# Side-chain replacements in a nanobody against a DUF1878 protein

The target is a DUF1878 domain-containing protein from Bacillales.

Target sequence: MKNINEEIEILRFHQRLLLNLIRNPEAKLDYLFVEKNFTKQEAEELLETCDILSKRYEIEKAEGYMNFRPLFNQFERKVNPKITIKECIDACLSQGLYVSFMKEMDRV

Starting nanobody, numbered sequentially along the chain: EVQLLESGGGEVQPGGSLRLSCAASGFTVSSYNMSWYRQAPGKQREWVSVIDPGGTTAYAESVKGRFTISRDNAKNTLYLQMSSLRAEDTAVYYCARMDRSRDFVVSFSWGQGTLVTVKP

In silico complex, binder last:
Amino acid sequence: MKNINEEIEILRFHQRLLLNLIRNPEAKLDYLFVEKNFTKQEAEELLETCDILSKRYEIEKAEGYMNFRPLFNQFERKVNPKITIKECIDACLSQGLYVSFMKEMDRV
Amino acid sequence: EVQLLESGGGEVQPGGSLRLSCAASGFTVSSYNMSWYRQAPGKQREWVSVIDPGGTTAYAESVKGRFTISRDNAKNTLYLQMSSLRAEDTAVYYCARMDRSRDFVVSFSWGQGTLVTVKP
């Protein structure tokens, strides 16, 4: 029974995303979350990871860091294995999410 | 009420330049992620460029080096400077404000669009 309840929650999450995609077909992350079968928790964790690393990037940049390979490696280890880092970067840039961070990650 | 009004479209020769404007009301442009999208006839709307609140810009590969996104905070206006225009740049160009839902979702507020035609 608990596996069924988990599956219902995933379907409800995807239903909400699909309804948003009707109004906003340009929401590439929503599309990826449905296409790659993300749970709501997995989607929230991805966005939280991006937020934390983006803030860290801004701090390091302000402190004069010039090499962001270590930050990229951390991002790569933490990104959910259901999507590639390139898919994540492209979706975020096209939606204006974490632009400064994603632009730097796309250069590495 | 959020409103976005694009202007500056028109006909131009290949290699020419245009500057598009997007006058915003009901919100402060510099507080949001702002984007340009475009839609060629028979195609899906595609992302062109974004500027975040900190002023960082990014571009689709197809326009990189030719287009520049910017804003004028005093006029609450977003711009797209287009140069070295090509036939494939022919499209209706849309200004968009991007919002992020706490739960997962990006939603968009769109302008009406302005037509850019690059004629041979």

All structures and binding outcomes here are computed predictions, with no experimental measurement behind them.

## Step 1: N33D and M98D

The binder's Asn33, in CDR1, rests on target Gly96 and hydrogen-bonds to its backbone, while Met98, in CDR3, lies against target Gln95 and Gly96. Both become aspartate. Predicted affinity falls sharply, and no reliable binding pose emerges. Burying two carboxylates beside one stretch of backbone is probably costly.

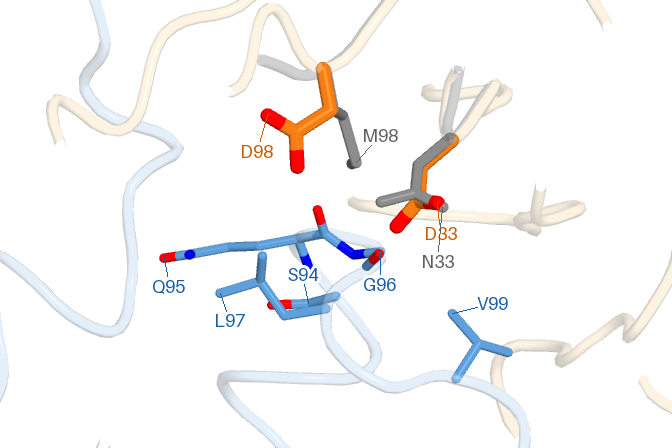
N33D and M98D overlaid on the earlier pose near target Gln95 and Gly96, with old side chains gray, new ones orange and target residues blue. These views use one predicted model apiece and draw its polar contacts as dashes; the text counts only contacts that most of the models share.

## Step 2: V50Q

Glutamine replaces the binder's Val50, a CDR2 residue touching target Val99. Predicted binding is much weaker than for the starting design, which remains the running best. The complex is uncertain, but a longer, polar side chain may fit this nonpolar contact poorly.

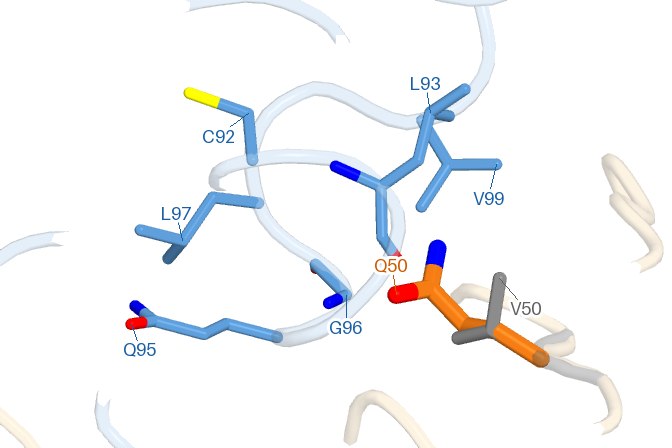
V50Q overlaid on the earlier pose near target Leu93, Gly96 and Val99.

## Step 3: V50Y and S107L

The same valine becomes tyrosine, and CDR3 Ser107, which grazes target Asn24, becomes leucine. The pair comes out behind in the prediction, without a dependable pose. The ring may be too bulky beside target Val99, although the leucine could also contribute.

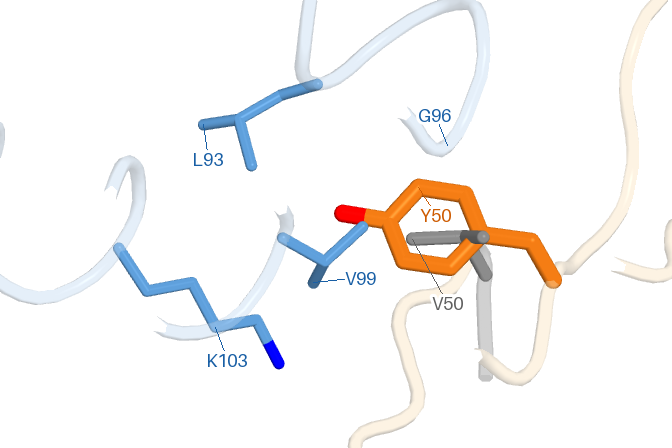
V50Y beside target Leu93, Gly96, Val99 and Lys103.

## Step 4: V50T and F104L

Binder Val50 now becomes threonine, while leucine replaces CDR3 Phe104, which leans on target Phe13. Predicted affinity is about unchanged, and neither replacement is kept. Thr50 only brushes target Gly96 and Val99, Leu104 still meets target Phe13, and binder Arg100 loses contact with target Leu97. Threonine is plausibly tolerated because it shares valine's size and branching.

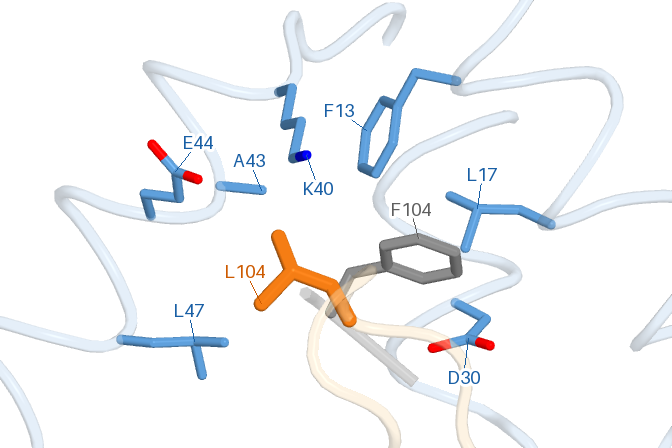
F104L among target Phe13, Ala43, Glu44 and Leu47.

## Step 5: N33D and S107I

Aspartate again replaces binder Asn33, the partner of target Gly96, and isoleucine replaces Ser107 at the edge of target Asn24. Predicted affinity decreases, leaving no trustworthy pose. Both variants carrying Asp33 fare poorly, which suggests that the charge is unwelcome, though neither isolates it.

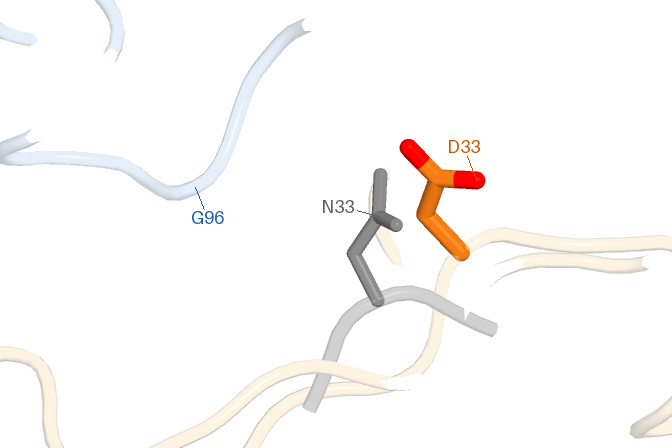
N33D beside target Gly96.

## Step 6: V106K

Lysine replaces CDR3 Val106, which touches target Gln95 and makes a backbone hydrogen bond to target Asn20. This is expected to reduce affinity. The new contacts cannot be assigned reliably, but a long, charged side chain may be hard to shelter here.

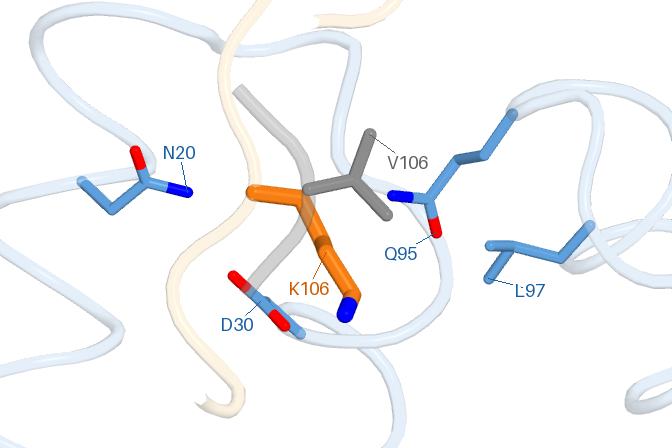
V106K near target Asn20, Asp30, Gln95 and Leu97.

## Step 7: R100I

The binder's Arg100, in CDR3, lies against target Leu97 and becomes isoleucine. Predicted affinity rises, making this variant the running best. Ile100 keeps that contact, while binder Asp52 loses its contact with target Val99. A compact hydrocarbon probably suits the leucine better than a flexible, charged chain does.

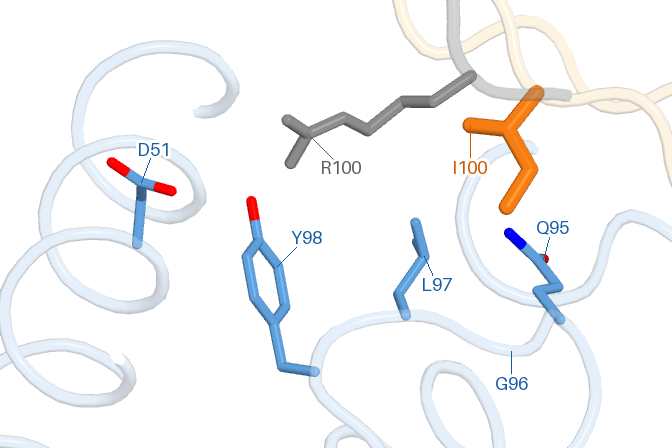
R100I beside target Leu97 and Tyr98.

## Step 8: T57Q and F108H

CDR2 Thr57, whose backbone hydrogen-bonds to target Lys103, becomes glutamine. Histidine replaces CDR3 Phe108, which covers target Asn24 and Glu26 and bonds to the former through its backbone. The variant comes out far behind in the prediction, with no convincing pose. Losing the nonpolar ring is a plausible cause, but the two effects cannot be separated.

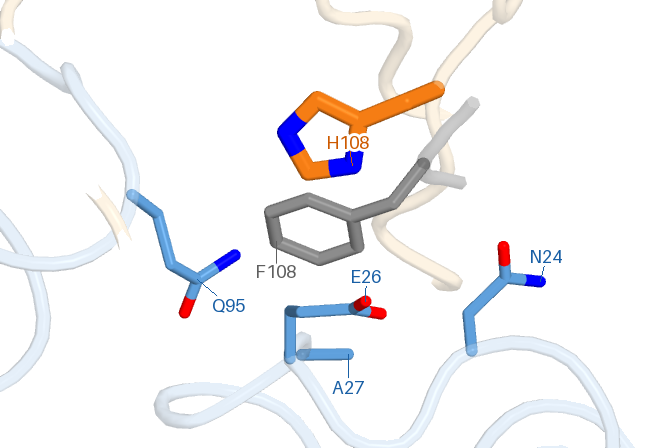
F108H near target Asn24, Glu26 and Ala27.

## Step 9: V106G

In the running best, binder Val106 touches target Ala27 and Gln95 and bonds to target Asn20. With glycine in its place, predicted binding is weaker. Gly106 makes backbone hydrogen bonds to target Asn20 and Asp30, but the side-chain packing disappears, and binder Phe104 loses target Phe13 and Ala43. The added flexibility may unsettle this part of CDR3.

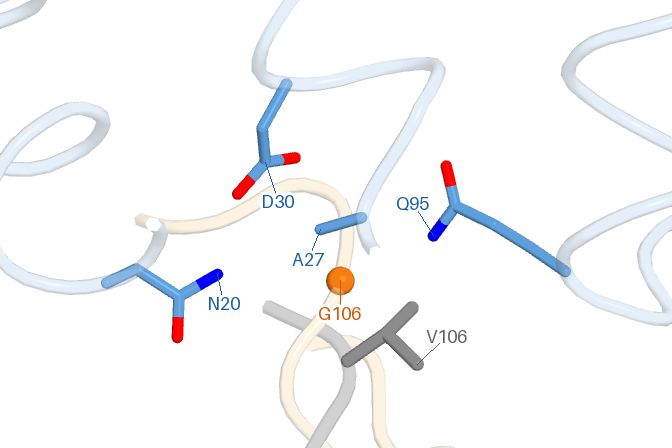
V106G near target Asn20, Ala27, Asp30 and Gln95.

## Step 10: F104I and F108L

Binder Phe104, seated among target Phe13, Ala43, Glu44 and Leu47, becomes isoleucine, and Phe108, over target Asn24 and Glu26, becomes leucine. Predicted affinity decreases steeply, and the binder cannot be placed reliably. Removing both rings may sacrifice too much packing surface.

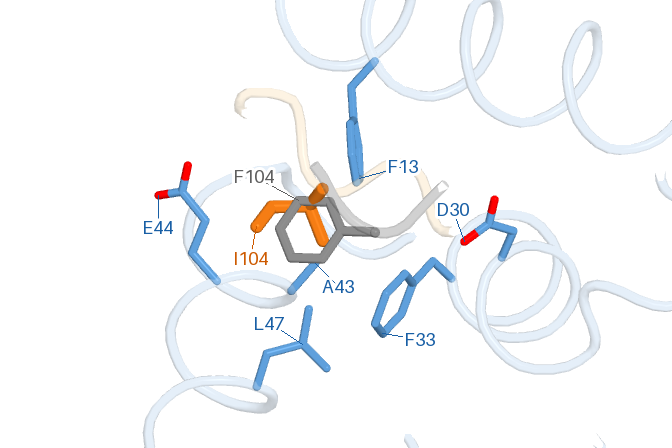
F104I among target Phe13, Phe33, Glu44 and Leu47.

## Step 11: V50M

Methionine replaces binder Val50, now in only light contact with target Leu93, Gly96 and Val99. This is expected to reduce affinity greatly, and no clear pose results. Since nonpolar methionine fares as poorly as glutamine, the constraint appears to be size and shape more than polarity.

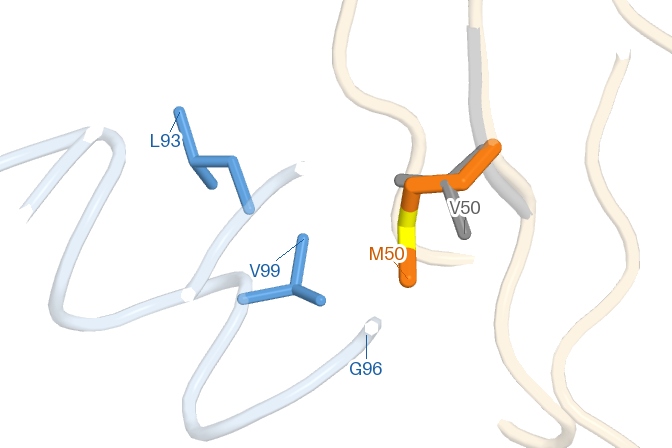
V50M overlaid on the earlier pose near target Leu93, Gly96 and Val99.

## Step 12: N33S and T57D

Serine replaces binder Asn33 against target Gly96, and aspartate replaces Thr57, whose backbone bonds to target Lys103. Predicted binding is stronger, and both replacements join R100I in the running best.

Ser33 preserves the hydrogen bond and packing at target Gly96, while Asp57 keeps its backbone bond and adds a salt bridge to target Lys103. Elsewhere, binder Asp52 regains target Val99, binder Ala58 shifts from target Lys103 to Leu93, and binder Phe104 reaches target Lys40. Either the smaller hydrogen-bonding side chain or the charge pair could account for the gain.

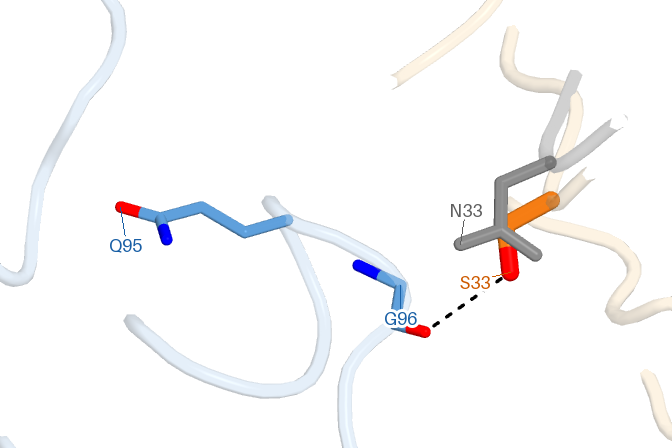
N33S beside target Gln95 and Gly96.

## Step 13: M98I and V105L

In CDR3, Met98, against target Gln95 and Gly96, becomes isoleucine, and Val105, against target Asn20, becomes leucine. Predicted affinity increases, so both are carried forward. Ile98 retains target Gln95 and Leu105 retains target Asn20, but neither Ile98 nor binder Ser33 now packs against target Gly96. These contacts do not explain the improvement.

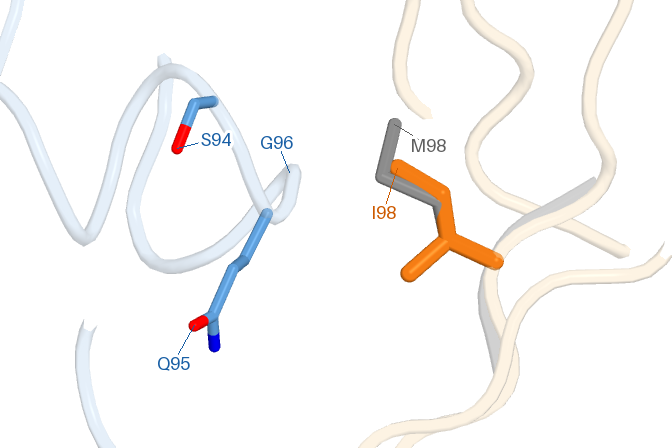
M98I beside target Ser94, Gln95 and Gly96.

## Step 14: P53T and D57T

Threonine replaces both CDR2 Pro53, which has no lasting target contact, and Asp57, the partner of target Lys103. Predicted affinity holds about level, and the running best stands. Thr53 makes no stable contact either, and Thr57 keeps the backbone bond without the salt bridge. That charge pair may be worth little, as is common near solvent.

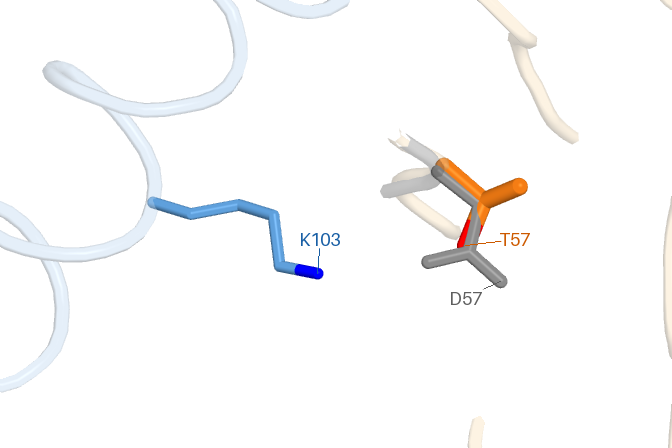
D57T beside target Lys103.

## Step 15: D57T and S101G

Binder Asp57, paired with target Lys103, again becomes threonine, while glycine replaces CDR3 Ser101, which has no persistent target partner. Predicted binding is much the same, and neither is kept. Thr57 again retains only the backbone bond, and target Lys40 trades contact with binder Phe104 for a salt bridge with binder Asp103. The apparent dispensability of Asp57 points indirectly to Ser33 in step 12, though N33S is not tested alone.

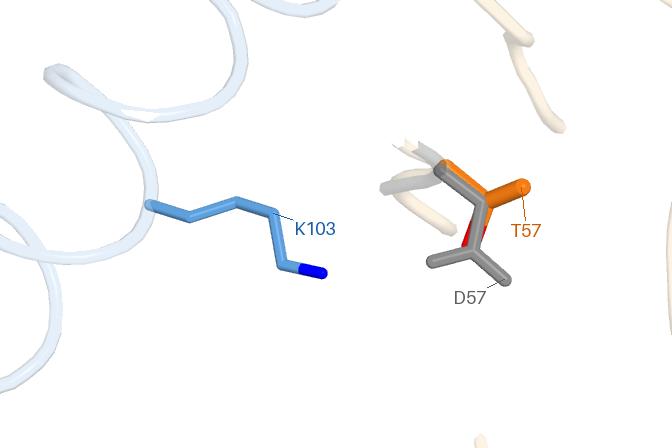
D57T and the neighboring target Lys103.

## Step 16: P53T

Binder Pro53, with no regular target contact, becomes threonine on its own. Predicted affinity scarcely moves, and proline stays. Thr53 gains no partner, although binder Ser33 loses its hydrogen bond to target Gly96. This makes it unlikely that opposing effects cancel in step 14.

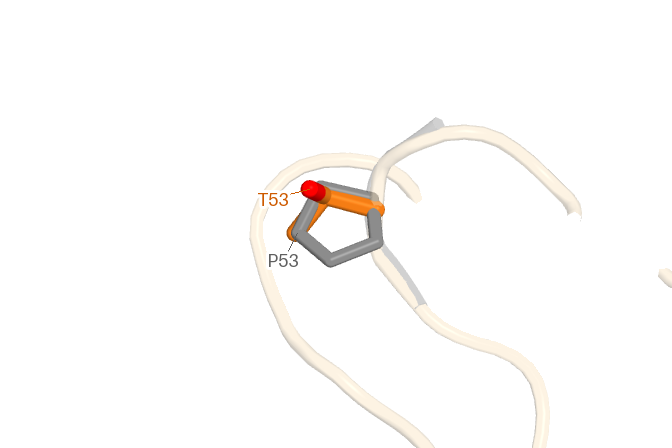
P53T, with no target residue near enough to be drawn.

## Step 17: F104I and V106H

Isoleucine replaces binder Phe104, now surrounded by target Phe13, Phe33, Lys40, Ala43, Glu44 and Leu47. Histidine replaces binder Val106, next to target Asn20 and Gln95. The variant comes out about even in the prediction and is not kept.

Ile104 holds its site but loses target Lys40 and Ala43. His106 bonds through its backbone to target Asn20 and Asp30, through its ring to target Asp30 and Gln95, and also touches target Leu97, which binder Ile100 releases. Binder Ser33, Leu105 and Phe108 gain packing against target Gly96, Leu17 and Ala27, respectively. The new interactions may offset the smaller side chain at 104, or both replacements may simply be tolerated.

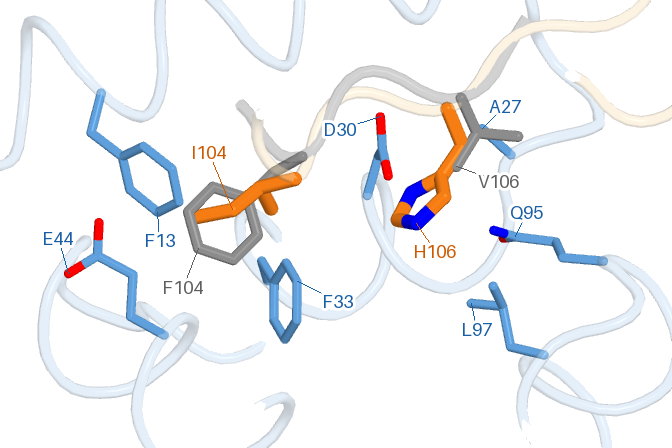
F104I and V106H near target Phe13, Asp30, Phe33, Gln95 and Leu97.

## The design with N33S, T57D, M98I, R100I and V105L

The best design overall comes from step 13, with predicted binding far stronger than at the start and a confidently modelled interface.

Final sequence: EVQLLESGGGEVQPGGSLRLSCAASGFTVSSYSMSWYRQAPGKQREWVSVIDPGGTDAYAESVKGRFTISRDNAKNTLYLQMSSLRAEDTAVYYCARIDISRDFLVSFSWGQGTLVTVKP

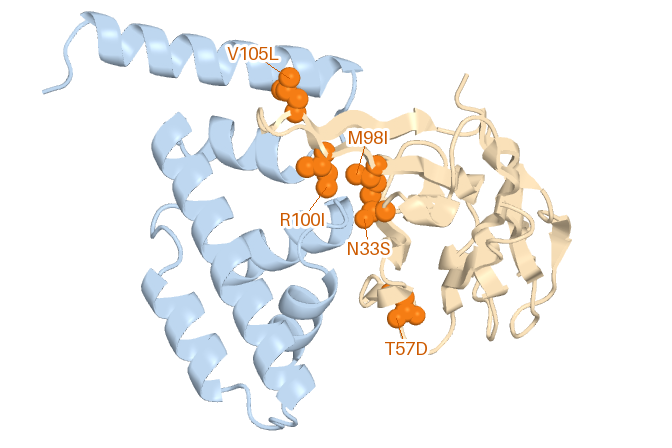
The final complex, with the target pale blue, the binder pale orange and the side chains that differ from the start as orange spheres.

## What the predictions favor

The predictions favor a largely hydrophobic CDR3. Binder Ile98, Ile100 and Leu105 meet target Gln95, Leu97 and Asn20, respectively, and binder Phe104 sits among helical residues around target Phe13, where leucine or isoleucine also serves in some combinations. Binder Val106 and Phe108 combine packing with backbone hydrogen bonds to target Asn20 and Asn24.

Elsewhere, binder position 33 appears to prefer a small, neutral hydrogen-bonding group, and position 50 a short, branched side chain. Position 57 bonds to target Lys103 with either aspartate or threonine. The framework, never varied here, also contributes: Tyr37, Arg45 and Trp110 surround target Glu26, Trp47 covers target Leu93 and Ser94, and Lys64 pairs with target Asp106.

The predictions argue against long side chains at binder position 50 and against lysine or glycine at 106. On the weaker evidence of paired replacements, they also disfavor aspartate at 33 or 98 and the loss of phenylalanine at 108.